# A nanobody against a HicA family toxin

A tyrosine on a β-strand marks this site on the target, a type II toxin-antitoxin system HicA family toxin. The site also includes aliphatic strand residues, a glycine-rich loop and polar side chains from a helix.

Target sequence: MAELSPVSWTNLVKGLRKLGFDGPYQGGKHPYMIKGSLVLTIPNPHRGDIGVALLSRILRQAGVTKEEWLER

Starting nanobody (VHH): QVQLVESGGGLVQPGGSLRLSCAASGFTVSKYIMTWVRQAPGKGPEWIAVIFTNGGIGRTDSTKGRFTISRDNAKNTLYLQMTSLKPEDTALYYCAKVTEEDDGGTKVYRGPGTQVTVSS

The two are predicted to dock like this:
Amino acid sequence: MAELSPVSWTNLVKGLRKLGFDGPYQGGKHPYMIKGSLVLTIPNPHRGDIGVALLSRILRQAGVTKEEWLER
Amino acid sequence: QVQLVESGGGLVQPGGSLRLSCAASGFTVSKYIMTWVRQAPGKGPEWIAVIFTNGGIGRTDSTKGRFTISRDNAKNTLYLQMTSLKPEDTALYYCAKVTEEDDGGTKVYRGPGTQVTVSS
Repeated sequence: MAELSPVSWTNLVKGLRKLGFDGPYQGGKHPYMIKGSLVLTIPNPHRGDIGVALLSRILRQAGVTKEEWLER
Repeated sequence: QVQLVESGGGLVQPGGSLRLSCAASGFTVSKYIMTWVRQAPGKGPEWIAVIFTNGGIGRTDSTKGRFTISRDNAKNTLYLQMTSLKPEDTALYYCAKVTEEDDGGTKVYRGPGTQVTVSS
């Protein structure tokens, strides 16, 4: 059984692109990524990994299940 | 009350042009991320273009640069300029307001849409 792991900002973006998101776009306080009618905020680029708690929230807001993310 | 009312659709021949309008009330369009989305029969929604609060623009590659989003802040109106229309552009086109939630998520409020039909 696989669990979520921290990811770099770059790998978050690459993963979301594999799942059909376009972007990122700079639109104000945060970058955004877009799929269909959904506009998703993502964190600003940082050196550290995006932790599991924040990643889980981002995936929920993206409408992406843990299984979809892990199988990307 | 937030309202979005699209207009400017209709029947047009291939190669033609249309300008869609989205009249907004209850909010100021320049303060929100605004998008155009289309939905063809039997297909899921496809975003077309986005304009951000800072005026930055994104567009889907699928339309090959034929569609351009803009806004007129004095009229509180969003536009989609469509050129070189093709039958595959036939769809319901709607605008949407994007609101950031306190938890970092987004909520999308859309209008009823305007039909664009490209046919000879």

Every structure and every judgment about binding here comes from computation, not from experiment. Residues are numbered sequentially along each chain, not by an antibody scheme.

Each step makes one or two swaps in the parent sequence, meaning the best binder so far. The starting nanobody has no reliable modelled position on the toxin.

## CDR3 and a CDR2 asparagine

What happens on changing the binder's Val98 to Trp? The swap is predicted to impair binding. It replaces a small branched side chain in CDR3 with the largest aromatic one. Neither version docks reliably, so no particular contact accounts for the result, and Val98 stays.

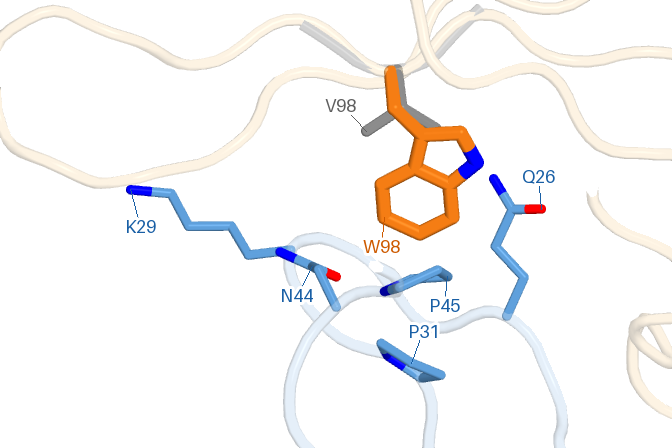
Val98 to Trp, with the old binder laid onto the new pose, the old side chain gray, the new one orange, and target Gln26, Lys29, Pro31, Asn44 and Pro45 blue. Each close-up shows one of several predicted models, with close polar atoms joined by dashes; the text follows the consensus of the predictions, so the two can differ.

How do Asn54 to Ser in CDR2 and Asp103 to Tyr in CDR3 fare together? They make a poorer predicted binder. One swap shortens a polar side chain, and the other trades a negative charge for a ring. The binding geometry is uncertain, and their effects cannot be separated.

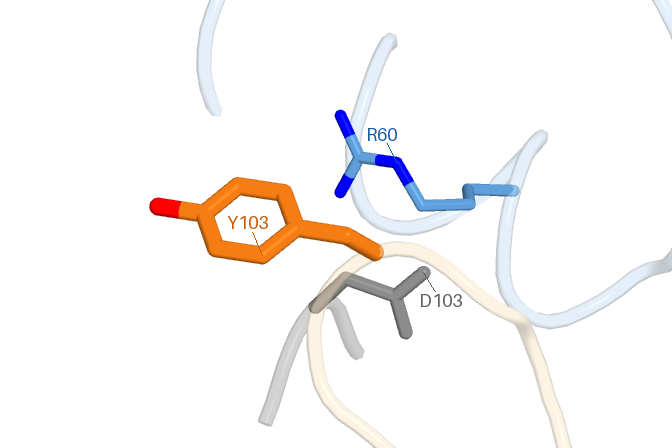
Asp103 to Tyr beside target Arg60, with the old binder overlaid on the new pose.

What about Gly104 to Tyr with Gly105 to Asp? This step is a predicted loss. Adjacent glycines let a loop bend in ways that other residues resist, so replacing both may restrict CDR3. That is an inference from chemistry, since there are no dependable contacts to compare.

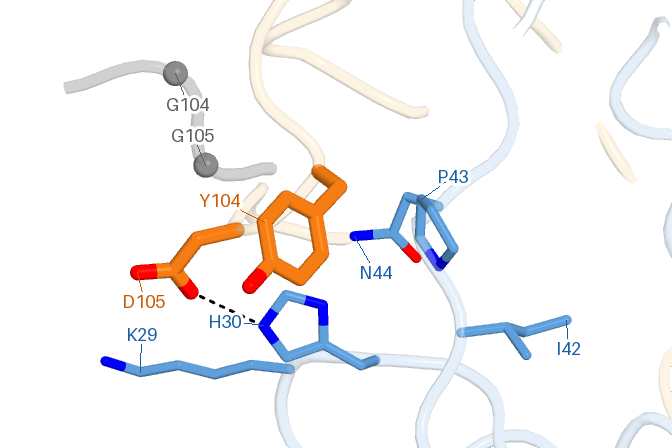
Gly104 to Tyr and Gly105 to Asp near target Lys29, His30, Ile42, Pro43 and Asn44, with the old binder laid onto the new pose.

## Along CDR2

What does changing Thr53 to Arg do? The modelled interaction gets weaker. A short hydroxyl-bearing side chain in CDR2 becomes long and positively charged, but with the binder's placement unresolved, it is unclear whether size or charge matters.

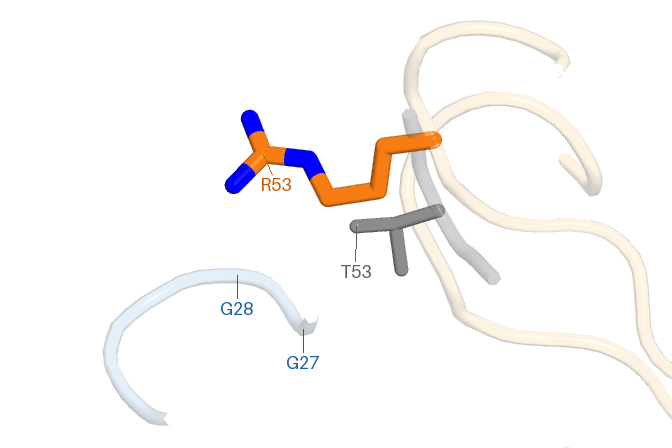
Thr53 to Arg, shown with target Gly27 and Gly28.

Does one added hydroxyl, from Phe52 to Tyr, make a difference? It is predicted to destabilize the complex. The CDR2 ring remains but gains a polar tip, which may be awkward to bury. Neither form settles on the toxin clearly enough to check.

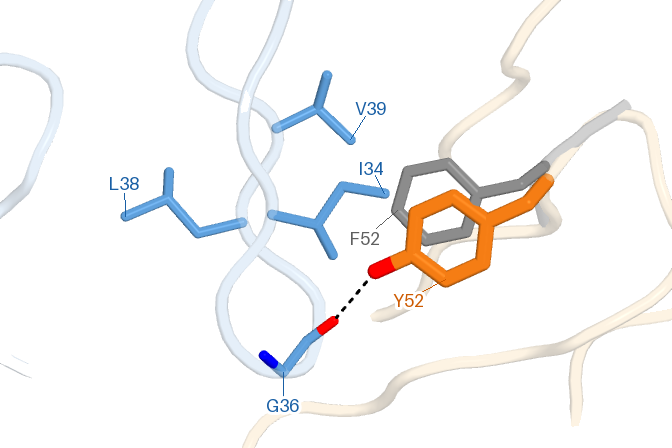
Phe52 to Tyr with target Ile34, Gly36, Leu38 and Val39, the old binder superimposed on the new pose.

And Val50 to Tyr, two positions earlier? The variant is a poorer predicted binder. Tyrosine needs much more room than valine, so crowding is plausible, although no trustworthy pose shows a clash.

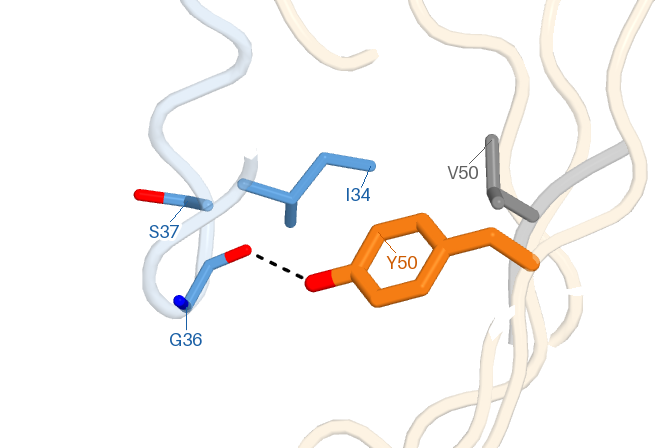
Val50 to Tyr, shown with target Ile34, Gly36 and Ser37.

What follows from Phe52 to Leu? The result is a predicted loss, with the docking still uncertain. Leucine keeps the position hydrophobic but gives up the flat ring. Together with the tyrosine variant, this suggests that neither hydrophobicity nor aromaticity alone replaces phenylalanine.

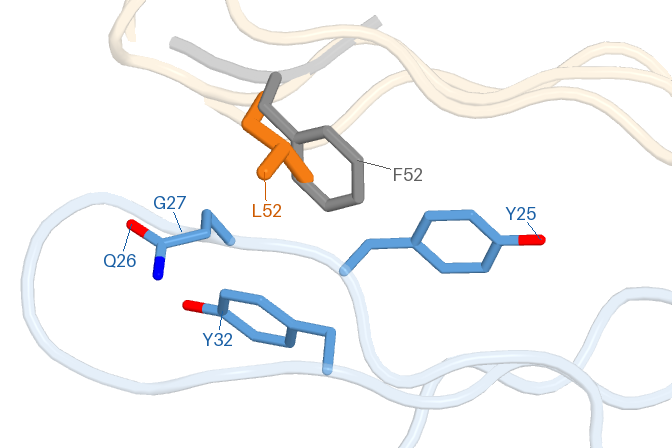
Phe52 to Leu among target Tyr25, Gln26, Gly27 and Tyr32.

## Small side chains in CDR2 and CDR3

How does the binder respond to Thr106 to Ile? The swap is predicted to impair binding. Both side chains branch close to the backbone, but only threonine's can hydrogen-bond. The hydroxyl may therefore matter in this part of CDR3, though neither model establishes a partner for it.

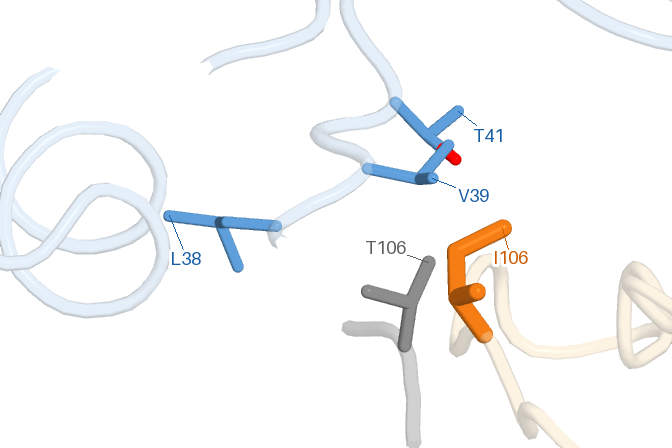
Thr106 to Ile alongside target Leu38, Val39 and Thr41.

What is the effect of Asn54 to Tyr? The modelled interaction gets weaker. A compact CDR2 amide becomes a bulky ring, and no reliable contacts explain the outcome. Bulk need not be the cause, since the smaller serine also appears in a losing pair.

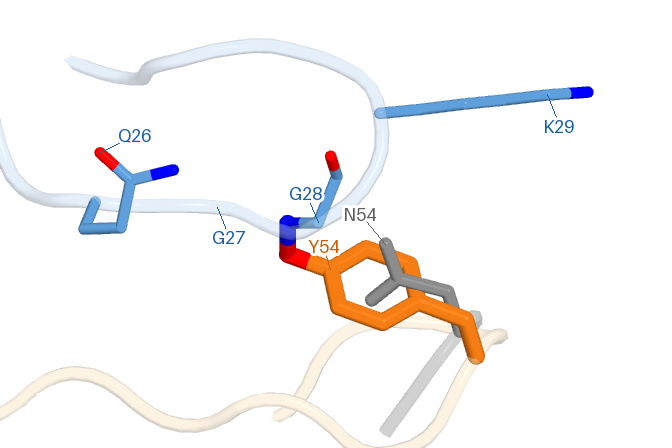
Asn54 to Tyr by target Gln26, Gly27, Gly28 and Lys29, with the old binder laid onto the new pose.

Where does Val98 to Ile lead? It is predicted to destabilize the complex, although it adds just one carbon. With tryptophan also losing, this CDR3 position may have little spare room, but the poses are too uncertain to confirm it.

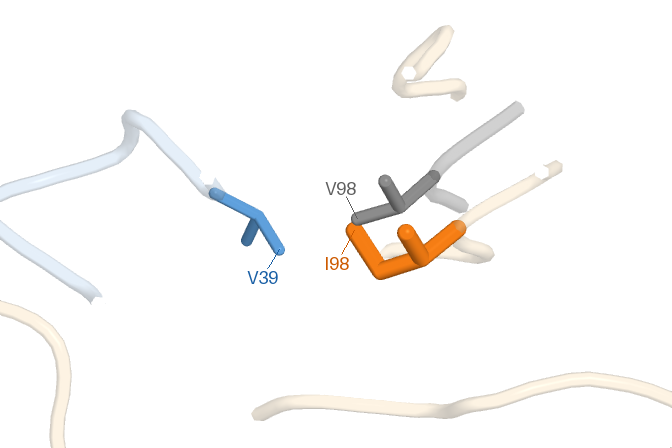
Val98 to Ile next to target Val39.

What does a single methyl group do, in Gly104 to Ala? It brings a predicted loss. Contacts offer no explanation, as neither binder has a settled placement. Like the double glycine swap, it fits the idea that CDR3 needs backbone freedom or minimal bulk here.

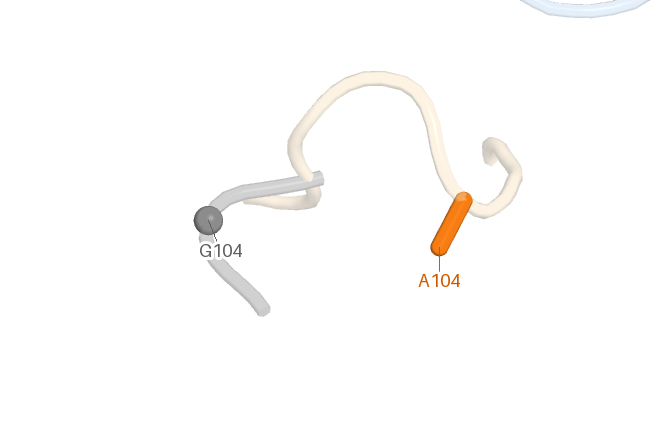
Gly104 to Ala, with the old binder laid onto the new pose and no target residue close enough to draw.

## CDR1 and its neighboring loops

What comes of pairing Ile33 to Val with Phe52 to Leu? The pair is predicted to impair binding. It trims hydrophobic side chains in CDR1 and CDR2, and the docking stays unresolved. Leu52 already loses alone, so this step says little about Val33.

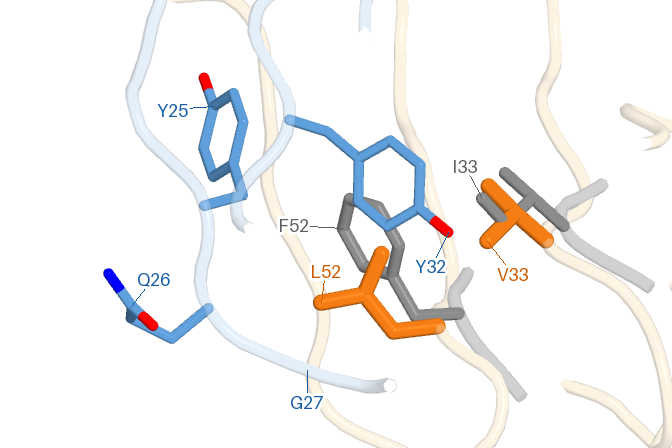
Ile33 to Val and Phe52 to Leu, with target Tyr25, Gln26, Gly27 and Tyr32.

How about Thr35 to Asp with Glu100 to Phe? This is a poorer predicted binder. CDR1 gains a negative charge while CDR3 exchanges one for a nonpolar ring. Either swap could be responsible, and there is no dependable interface to inspect.

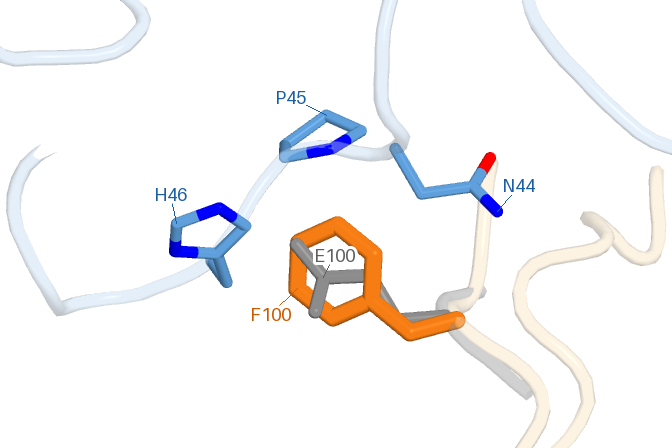
Glu100 to Phe near target Asn44, Pro45 and His46, with the old binder overlaid on the new pose.

And Glu100 to Asn by itself? The modelled interaction gets weaker. Asparagine is still polar, but shorter and neutral, which suggests that glutamate's reach or charge is useful in CDR3. The uncertain poses cannot say which.

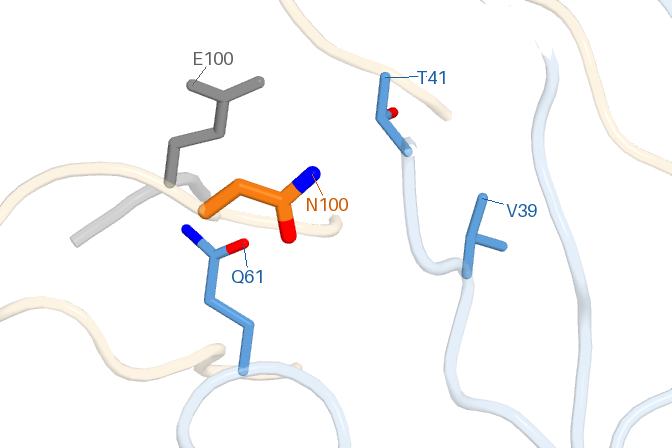
Glu100 to Asn with target Val39, Thr41 and Gln61, the old binder superimposed on the new pose.

## The CDR2 ring and the far end of CDR3

What happens when Phe52 to Ala accompanies Thr106 to Arg? The combination is predicted to destabilize the complex. It removes the CDR2 ring and puts a long cation in CDR3, without yielding a clear pose. Both positions show losses when changed singly to other residues, so either may contribute.

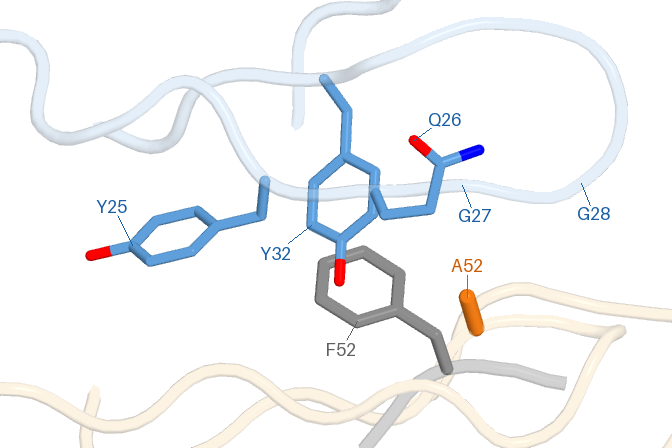
Phe52 to Ala, shown with target Tyr25, Gln26, Gly27, Gly28 and Tyr32.

What does changing Val108 to Thr do? It brings a large predicted gain, and the variant becomes the parent sequence. The binder goes from having no reliable placement to a well-defined one, in which Thr108 of CDR3 just grazes target Ser37.

Threonine has nearly valine's shape, with a hydroxyl in place of a methyl. That may suit a partly exposed spot beside a polar target loop, or favor a useful CDR3 conformation. So light a contact does not itself explain so large a change.

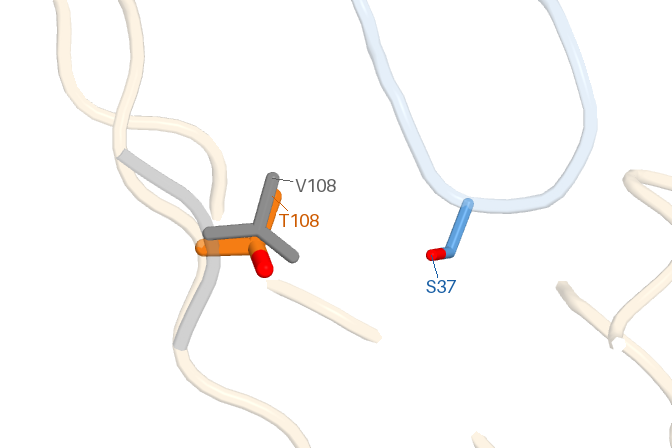
Val108 to Thr next to target Ser37.

How does Phe52 to Lys fare in this parent sequence? It is predicted to impair binding severely. The binder's Phe52 rests against target Tyr25, Gly27 and Tyr32, whereas the lysine variant no longer docks reliably. Two tyrosine rings and a glycine offer flat surfaces that probably suit a phenyl ring far better than a flexible, charged chain. Phe52 stays.

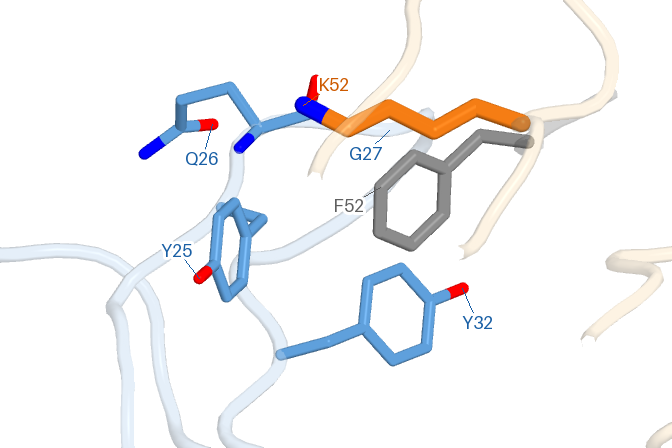
Phe52 to Lys among target Tyr25, Gln26, Gly27 and Tyr32, with the variant laid onto the earlier design's pose.

## Around the loop glycines

What follows from Gly56 to Asn together with Gly105 to Ser? The pair is predicted to stabilize the complex, and both swaps join Thr108 in the parent sequence. In CDR2, Gly56 has no consistent target contact, while Asn56 hydrogen-bonds to the backbone of target Gln26. In CDR3, Gly105 only brushes target Gln61, while Ser105 sits against it.

Small polar side chains seem able to reach target groups that glycine leaves unused. Because the swaps arrive together, neither can take the credit alone.

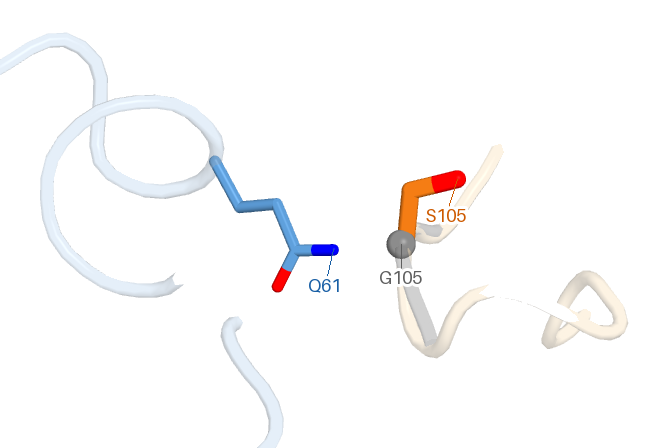
Gly105 to Ser beside target Gln61.

What about Ile33 to Asp with Gly104 to Ala? The modelled interaction gets much weaker, and neither swap is kept. In the parent sequence, Ile33 of CDR1 lies against target Tyr32, and the backbone of Gly104 in CDR3 hydrogen-bonds to target Thr41. The variant has no dependable pose.

Aspartate may put a charge where the tyrosine ring favors a nonpolar neighbor, and alanine may distort the loop that presents the backbone bond. Ala104 also loses alone in the starting design, but its share of this larger loss is unknown.

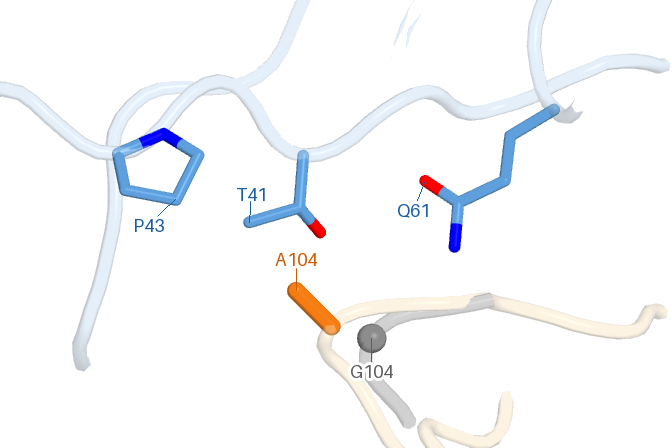
Gly104 to Ala, shown with target Thr41, Pro43 and Gln61.

## The whole interface

Which design comes out best? It carries Val108 to Thr, Gly56 to Asn and Gly105 to Ser. It is a far better predicted binder than the start, and its interface is modelled with confidence.

Its sequence: QVQLVESGGGLVQPGGSLRLSCAASGFTVSKYIMTWVRQAPGKGPEWIAVIFTNGNIGRTDSTKGRFTISRDNAKNTLYLQMTSLKPEDTALYYCAKVTEEDDGSTKTYRGPGTQVTVSS

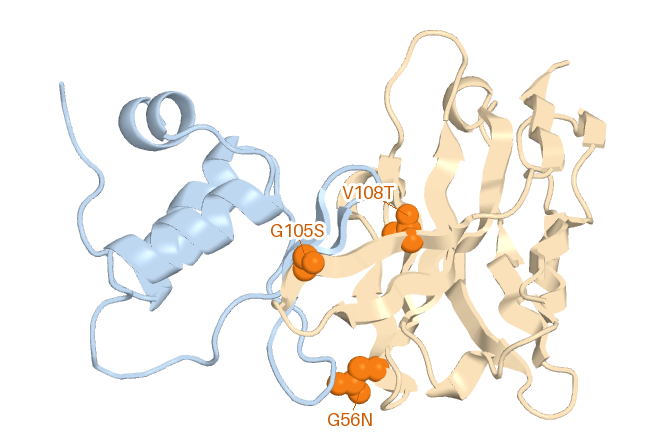
The final complex, with the target pale blue, the binder pale orange and the side chains that differ from the start as orange spheres.

What does this target want from a binder? The predictions favor well-fitted nonpolar side chains over its tyrosines and aliphatic strand residues. Binder Phe52 covers target Tyr25, Gly27 and Tyr32, while binder Ile33, Val50 and Val98 meet target Tyr32, Ile34 and Val39, respectively. The framework takes part too, though no step tests it. Binder Pro45 rests on target Ser37, and binder Trp47 lies against target Asp22, Tyr25 and Ile34, hydrogen-bonding to Asp22 and, backbone to backbone, to Gly36.

Around this patch, the predictions favor polar groups with the right reach. Binder Glu100 forms a salt bridge with target Lys29 and hydrogen-bonds to target His30 and Tyr32. Binder Asn56 and Thr106 bond to the target backbone at Gln26 and Val39, respectively, and binder Asn54 lies on target Gly27. The binder's own backbone bonds from Asp103 to target Arg57 and Gln61, and from Gly104 to target Thr41. Threonine is strongly preferred to valine at binder position 108, and Ser105 is favored in company with Asn56.

In the binder, the predictions argue against enlarging Val50 or Val98, replacing Phe52, giving Gly104 a side chain, putting bulky residues at Thr53 or Asn54, and removing the charge of Glu100 or the hydroxyl of Thr106. Most of those comparisons involve designs without a reliable pose, so the final contacts suggest reasons for them without proving any.